# Nanobody substitutions against a Carnobacterium lipoprotein

The site on this putative lipoprotein from Carnobacterium posed a mixed chemical problem. Arginine, lysine and glutamate side chains lay among valines, a tyrosine and stretches of loop backbone, so a binder had to cover nonpolar surface without leaving charged or polar groups unpaired.

Target sequence: MKKRIVYSVLVSLAFVLTSCGTPEKKKTAETKTAEANESSQIRIDTPYLPKPGSIKVAGENVAIGDIDFSIKKVSKLDGVNGTKLAFIQYKVTNNTQQKNRPSEFWYRYVRVTQDSNIPLTVGALPFEEKENKNGKLVKKANRFLEKEQTTDGAVLYVLENDSDVKITYLDTDYQEISSQNYSLD

Starting nanobody: EVQLVESGGGLVQPGGSLRLSCAASGRTTYLPVMGWYRQAPGKGRELVAGINTGVSTTGYADSVKGRFTISRDNAKNTLYLQMNSLRPEDTAVYYCAFTAAGVGFSDPEDYWYWGQGTLVTVSS

Co-folded model of the target and the binder:
Amino acid sequence: MKKRIVYSVLVSLAFVLTSCGTPEKKKTAETKTAEANESSQIRIDTPYLPKPGSIKVAGENVAIGDIDFSIKKVSKLDGVNGTKLAFIQYKVTNNTQQKNRPSEFWYRYVRVTQDSNIPLTVGALPFEEKENKNGKLVKKANRFLEKEQTTDGAVLYVLENDSDVKITYLDTDYQEISSQNYSLD
Amino acid sequence: EVQLVESGGGLVQPGGSLRLSCAASGRTTYLPVMGWYRQAPGKGRELVAGINTGVSTTGYADSVKGRFTISRDNAKNTLYLQMNSLRPEDTAVYYCAFTAAGVGFSDPEDYWYWGQGTLVTVSS
Repeated sequence: MKKRIVYSVLVSLAFVLTSCGTPEKKKTAETKTAEANESSQIRIDTPYLPKPGSIKVAGENVAIGDIDFSIKKVSKLDGVNGTKLAFIQYKVTNNTQQKNRPSEFWYRYVRVTQDSNIPLTVGALPFEEKENKNGKLVKKANRFLEKEQTTDGAVLYVLENDSDVKITYLDTDYQEISSQNYSLD
Repeated sequence: EVQLVESGGGLVQPGGSLRLSCAASGRTTYLPVMGWYRQAPGKGRELVAGINTGVSTTGYADSVKGRFTISRDNAKNTLYLQMNSLRPEDTAVYYCAFTAAGVGFSDPEDYWYWGQGTLVTVSS
């Protein structure tokens, strides 16, 4: 039986029509906030949640529950504002029963660092890259992948220096399972 | 699970000002890309302003440059849109949205989490 998640994707703003003779504030939407989160949405899909112990790592392959990633390449790219990026390319297959965004699960359960223990910031490609190969990989990773489909995708991290990147995989309680170092080109 | 809630909309006369707030709950540290979108009746959602806090960039639609300012308060986990010199054509439902995606701010399909929207009406 599918678990119900009570939240509102349909928000009815409660507007109080006020006189237009002077500038005045309308009734705030604070009531809506509570009601939107508790609204009686009848059709609620349970988001996919990997079970404890279902994140598994073998070499370049990482399964986040039934979402399977295979790392293909770790390389360096130029980013916006003179930044340098780690560009992690993968193949991903969605073996769950619902559509999922690959990057959402990657960023939730994968931590990337360099010499420090501080997670690297998610990076950005220059706008000119939007429609080329690299931009399309990032877009595919960020958009829904249908159940039982496979795509190529990529994620981006702002490099702090020229040291190796460390990819750390976490379980559902966010405790480290394993890590691997990667040199950049 | 990330949830976004907008507030601060309302009725204002042309030339007036409003500040919209987008309060975020849940883990947002991997979501450095944020945007304000608006949707007028019968139209699609269009970008108003975007910010990437991870690489310190902002962007604005041409129609709002110089009048609107996007900003982020990390301590309060809140995104703001300061709207000055409001015009009737700014009337719309305004939505905030968060994502990790890293090619510009403009494509709404790249955004993962959306607020419920707050109505801004600019009318005399």

All structures were computed, and whether binding rose or fell was a prediction that no experiment checked. Residues were numbered sequentially along each chain, without an antibody numbering scheme. Each mutant was made from the best design so far, called the parent, and compared with it.

## 1. Pro32Asn, Glu109Asp

Pro32 in CDR1 rested on the target's Val122, and Glu109 in CDR3 packed and formed a salt bridge with the target's Arg143. Predicted binding was about unchanged, and the parent was kept. In a different pose, Asn32 added a hydrogen bond to the Val122 backbone. Asp109 lost the salt bridge but still touched Arg143, and its backbone bonded to the target's Arg101. Gains and losses may have cancelled.

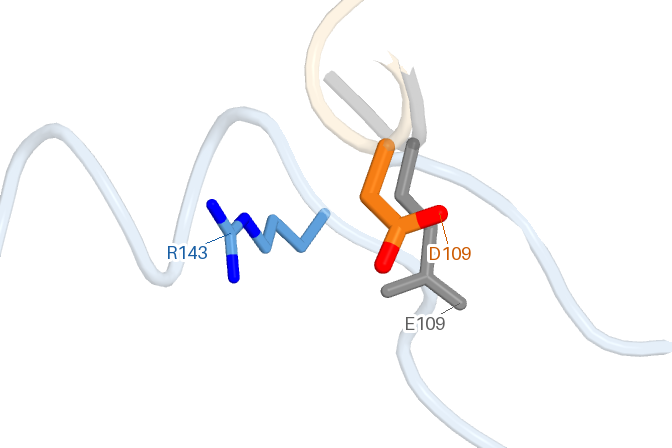
Glu109Asp near Arg143, with the old binder laid onto the new pose, the old side chain gray, the new one orange and target residues blue. These views use one predicted model apiece and draw its polar contacts as dashes; a bond that most other predictions lack is treated as absent in the text.

## 2. Gly54Ser, Val55Leu, Asp110Trp

In CDR2, Gly54 grazed the target's Thr121, while Val55 packed on its Val80 and made a backbone hydrogen bond to its Asn81. Asp110 in CDR3 paired with the target's Arg143. The mutant was predicted to bind far more weakly and was dropped. The pose changed, with Ser54 against Thr121, Trp110 against the target's Val138, Lys139 and Asn142, and Leu55 without a lasting contact. The new packing apparently could not replace the salt bridge and the Val55 contacts.

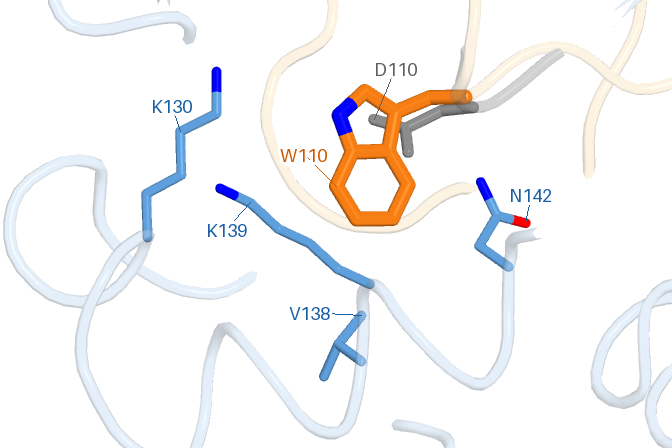
Asp110Trp with target Lys130, Val138, Lys139 and Asn142, the old binder laid onto the new pose.

## 3. Ala100Ile, Val103Ile, Asp110Gly

Within CDR3, Ala100 lay against the target's Tyr107, Val103 against its Gly135 and Val138, and Asp110 bridged to its Arg143. This mutant came out far behind in the prediction. It could not be placed reliably on the target. Crowding by the isoleucines or loss of the charge pair could have been responsible.

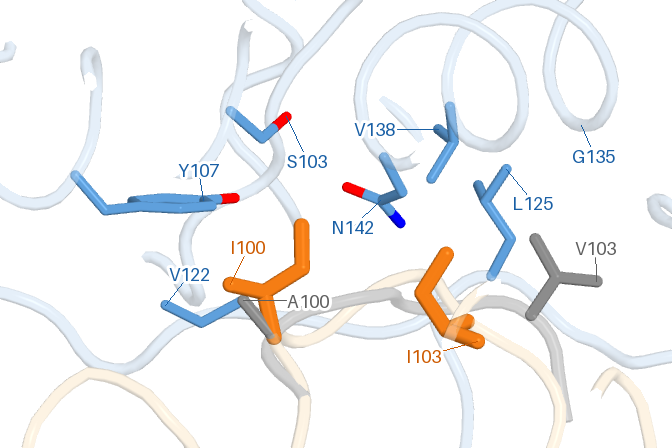
Val103Ile and Ala100Ile laid onto the parent's pose, near target Tyr107, Val122, Gly135 and Val138.

## 4. Arg27Leu

Arg27 in CDR1 only brushed the target's Tyr107 and Arg108. Predicted binding stayed about level, so the parent remained. Leu27 held no steady contact. As the pose shifted, binder Thr28 and Ala100 met the target's Tyr174 and Val122, respectively, while Ser106 and Trp112 lost hydrogen bonds to its Lys130 and Asn142. The arginine seemed dispensable.

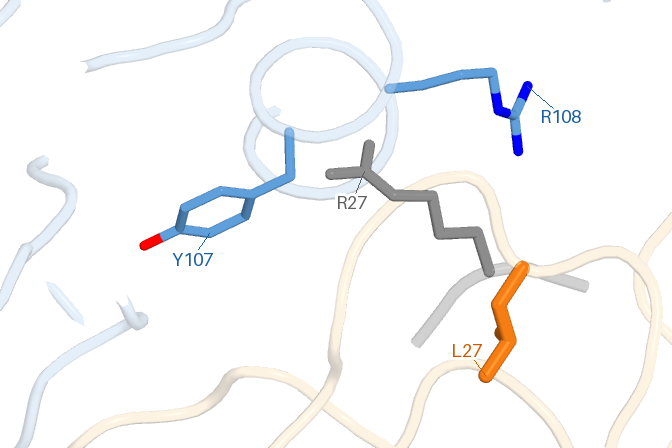
Arg27Leu beside target Tyr107 and Arg108.

## 5. Gly102His, Asp107Gly, Asp110Glu

Gly102 in CDR3 made a backbone-to-backbone hydrogen bond with the target's Leu125, and Asp107 and Asp110 both paired with its Arg143. The substitutions were predicted to weaken binding greatly. Glu110 kept its salt bridge, but Gly107 lost contact and His102 no longer made the backbone bond. Binder Val103, Ser106 and Glu109 also lost contacts in the shifted pose. The histidine may have displaced the loop just as an acidic anchor was removed.

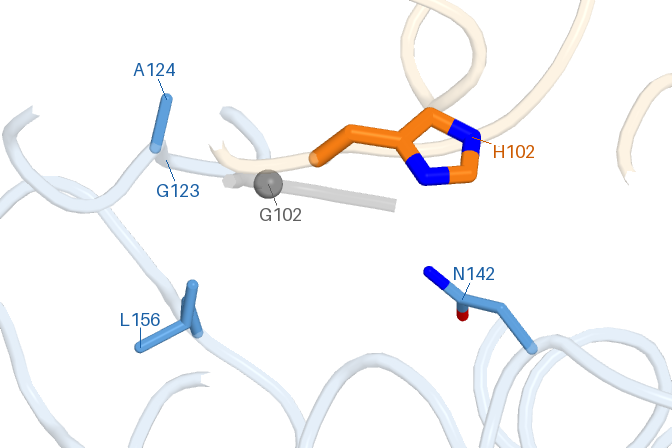
Gly102His among target Gly123, Ala124, Asn142 and Leu156.

## 6. Ala101Leu, Gly102Met, Tyr113Met

In CDR3, Ala101 touched the target's Asn142, Gly102 bonded to its Leu125, and Tyr113 hydrogen-bonded to its Glu104. The mutant was expected to be a much weaker binder. No dependable pose emerged. Larger side chains probably fitted poorly where the loop ran close to the target, and methionine lacked the tyrosine hydroxyl, but these effects could not be separated.

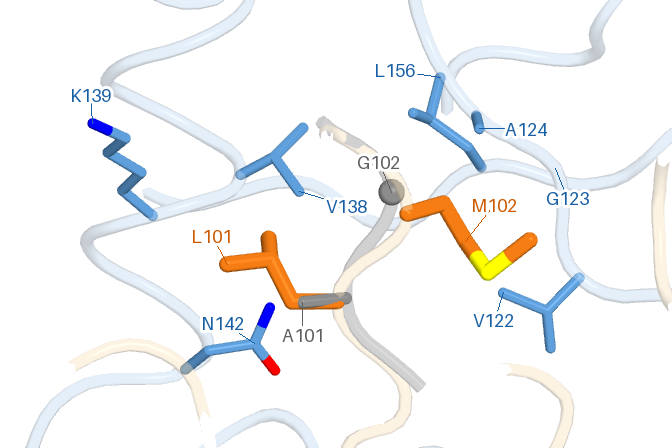
Gly102Met and Ala101Leu near target Val122, Gly123, Ala124 and Asn142.

## 7. Tyr111Arg

Tyr111 in CDR3 reached the target's Arg101 through a backbone hydrogen bond. This single substitution fell far behind in the prediction, leaving the pose uncertain. The contacts did not explain this, since arginine has the same backbone. The ring may have supported the shape of CDR3, or positive charge may have been unwelcome near the target's arginines.

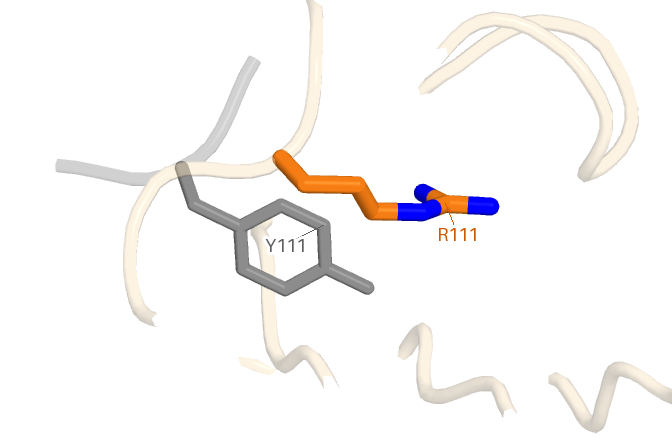
Tyr111Arg, with no target residue close enough to be drawn.

## 8. Ala101Pro

Ala101 packed against the target's Asn142. Proline made little difference to predicted binding and was not carried forward. In a different pose, Pro101 touched the target's Val122 and hydrogen-bonded through its backbone to Asn142. The compact ring was apparently tolerated.

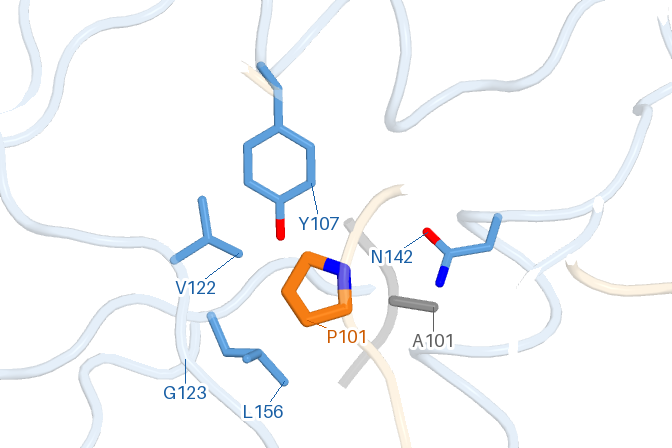
Ala101Pro with target Tyr107, Val122, Gly123 and Asn142.

## 9. Asn52Gly

Asn52 in CDR2 made only glancing contact with the target's Ala124. The mutant was predicted to bind more weakly and was set aside. Gly52 had no stable contact, and the pose moved. Binder Ala101 gained a backbone bond to the target's Asn142, but Pro32 left target Val122, and Val55 left target Val80 and Asn81. Asn52 may have held the neighbouring loops in position.

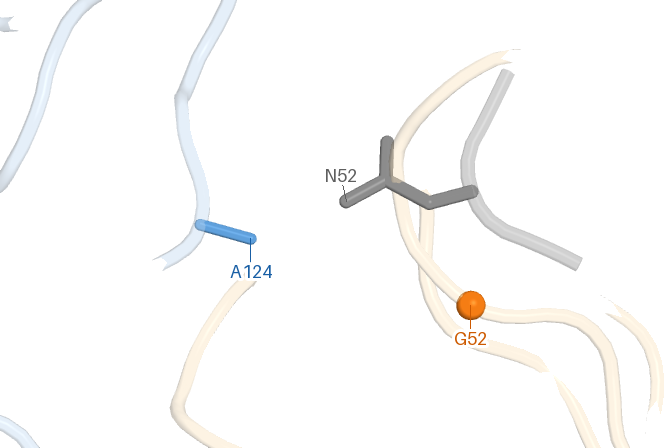
Asn52Gly beside target Ala124.

## 10. Val103Tyr, Glu109Tyr, Trp112Asn

In CDR3, Val103 covered the target's Gly135 and Val138, and Glu109 paired with its Arg143. Trp112 lay across the target's Arg101, Ser103, Glu104 and Asn142, bonding to the Asn142 backbone. Together the substitutions were predicted to weaken binding sharply. The model found no convincing placement. Losing the broad aromatic face at 112 was a plausible cause, although either new tyrosine could also have clashed.

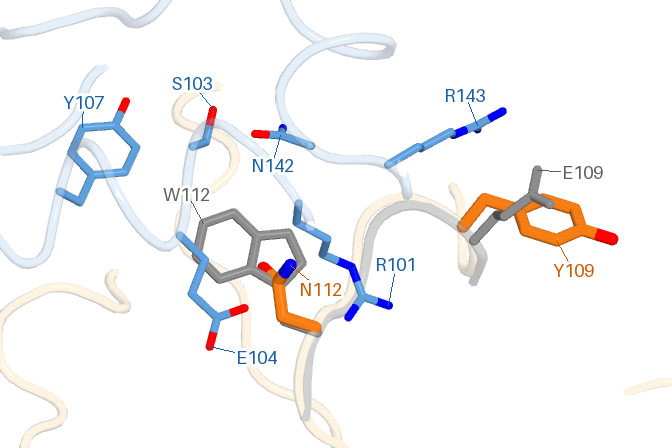
Glu109Tyr and Trp112Asn laid onto the parent's pose, near target Arg101, Glu104, Asn142 and Arg143.

## 11. Arg27Leu, Thr29Phe, Glu109Leu

Arg27 skimmed the target's Tyr107 and Arg108, Thr29 in CDR1 had no regular partner, and Glu109 bridged to the target's Arg143. The mutant came out ahead in the prediction and became the parent.

Phe29 packed on Tyr107 and Arg108, surfaces well suited to an aromatic ring. Leu109 gave up the salt bridge but still lay against Arg143, and its backbone bonded to the target's Arg101. Leu27 remained unengaged. The shift in pose resembled that in mutant 4, with an added hydrogen bond from binder Thr28 to target Tyr174. Since Arg27Leu alone had been neutral, the gain probably involved Phe29, Leu109 or both.

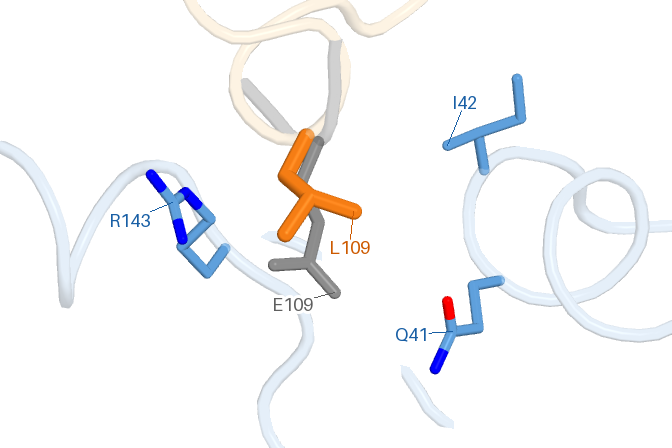
Glu109Leu with target Gln41, Ile42 and Arg143, the old binder laid onto the new pose.

## 12. Gly102Leu, Asp110Tyr

Gly102 bonded to the backbone of the target's Leu125, and Asp110 paired with its Arg143. Against the new parent, this mutant was predicted to bind much more weakly. Its pose was unresolved. Every mutant altered at either position had fared badly, suggesting a need for glycine and an acid there, though neither position was ever changed alone.

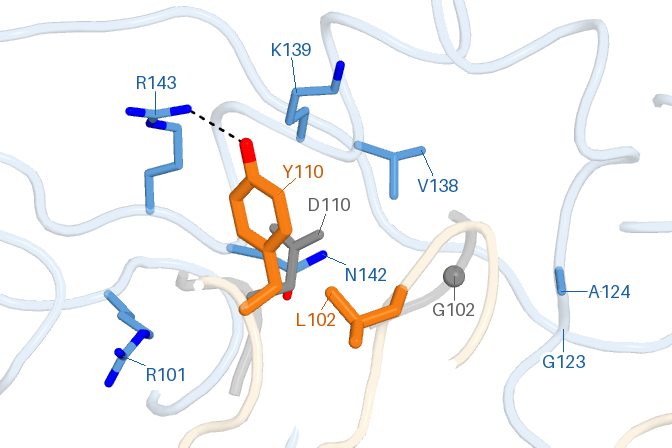
Gly102Leu and Asp110Tyr near target Gly123, Ala124, Asn142 and Arg143.

## 13. Pro32Asn, Thr53Val, Ser56Asn

Pro32 sat on the target's Val122. In CDR2, Thr53 had no consistent contact and Ser56 just reached the target's Asn81. The prediction showed no clear change, and the parent stood. Asn32 only grazed Val122, Val53 and Asn56 found no steady partners, and a shift brought binder Leu109 against target Glu38. These positions seemed fairly permissive.

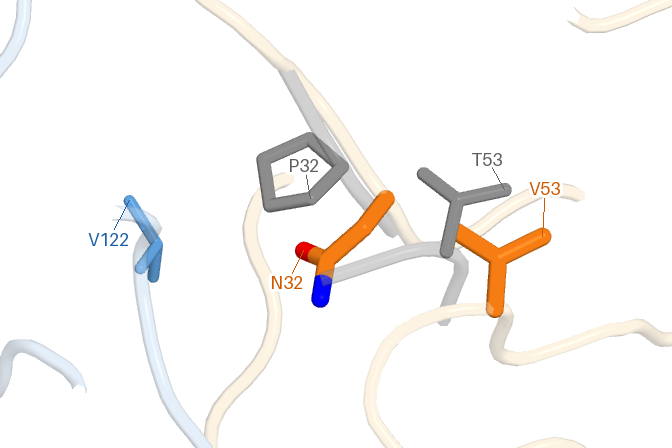
Pro32Asn and Thr53Val, with target Val122.

## 14. Trp112Tyr

In this parent, Trp112 packed on the target's Arg101, Ser103, Glu104 and Tyr107 and hydrogen-bonded to its Asn142. The tyrosine mutant was expected to be a stronger binder and became the parent.

Tyr112 packed on Arg101, Glu104 and Asn142, kept a bond to Asn142 and added one to the Glu104 backbone. A smaller ring bearing a hydroxyl, which can both donate and accept hydrogen bonds, probably suited this polar patch. The accompanying shift moved binder Val103 from the target's Gly135 and Val138 to its Leu125 and Lys130. Binder Leu109 reached target Gln41, and Thr28 stopped packing on target Tyr174.

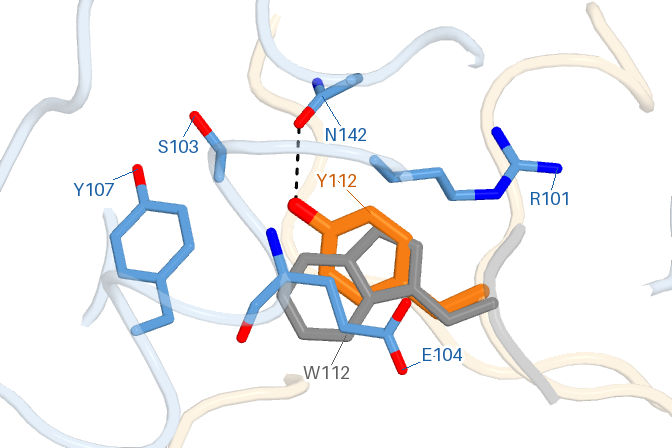
Trp112Tyr among target Arg101, Ser103, Glu104, Tyr107 and Asn142.

## 15. Ala101Gly, Ser106Glu

In CDR3, Ala101 and Ser106 now made only marginal contact with the target's Asn142 and Lys130, respectively. The pair was predicted to strengthen binding and was kept. Gly101 made a backbone hydrogen bond to Asn142, and Glu106 formed a salt bridge with Lys130. Binder Val103 left target Leu125 and returned to Gly135 and Val138, while Tyr30 gained a hydrogen bond to target Arg108. Glutamate's reach and charge, and a closer approach by glycine, may both have helped.

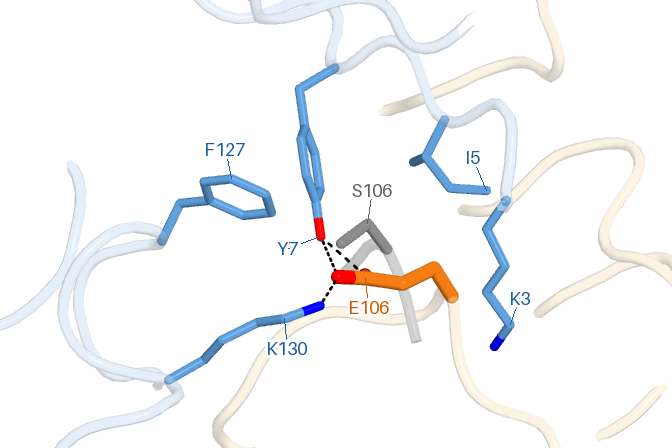
Ser106Glu with target Lys130, Phe127 and Tyr7.

## What the target wanted

Mutant 15 was the best design, carrying Arg27Leu, Thr29Phe, Ala101Gly, Ser106Glu, Glu109Leu and Trp112Tyr. It was predicted to bind far more tightly than the starting nanobody, with a confidently modelled interface.

Final nanobody: EVQLVESGGGLVQPGGSLRLSCAASGLTFYLPVMGWYRQAPGKGRELVAGINTGVSTTGYADSVKGRFTISRDNAKNTLYLQMNSLRPEDTAVYYCAFTAGGVGFEDPLDYYYWGQGTLVTVSS

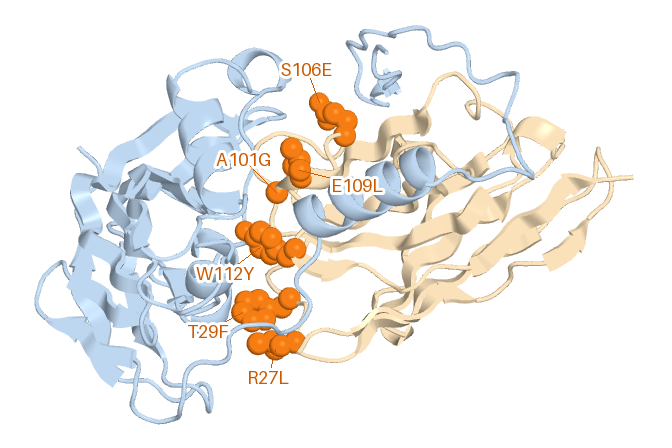
The final complex, with the target pale blue, the binder pale orange and side chains that differ from the start as orange spheres.

The predictions favored an interface carried by CDR3. Small residues at binder positions 100 to 102 ran close to the target, with Gly101 and Gly102 bonding through backbone to its Asn142 and Leu125, and Val103 covering its Gly135 and Val138. Acids met the target's positive charges, Glu106 at Lys130 and Asp107 and Asp110 at Arg143, whereas position 109 did not need a charge. Binder Tyr112 and Tyr113 supplied rings and hydrogen bonds around target Glu104.

Outside CDR3, the favored design placed Phe29 on the target's Arg111, Tyr30 on its Tyr107 and Arg108, and Val55 on its Val80. Framework residues, including Arg45 and Trp114 against target Ile42, extended the interface but were never varied.

The clearest changes to avoid were arginine at binder position 111 and glycine at 52, each predicted to weaken binding on its own despite little side-chain contact with the target. On evidence from combined substitutions only, the predictions also disfavored bulk at 102, enlarging Val103, removing the acids at 107 and 110, and losing the aromatic ring at 112.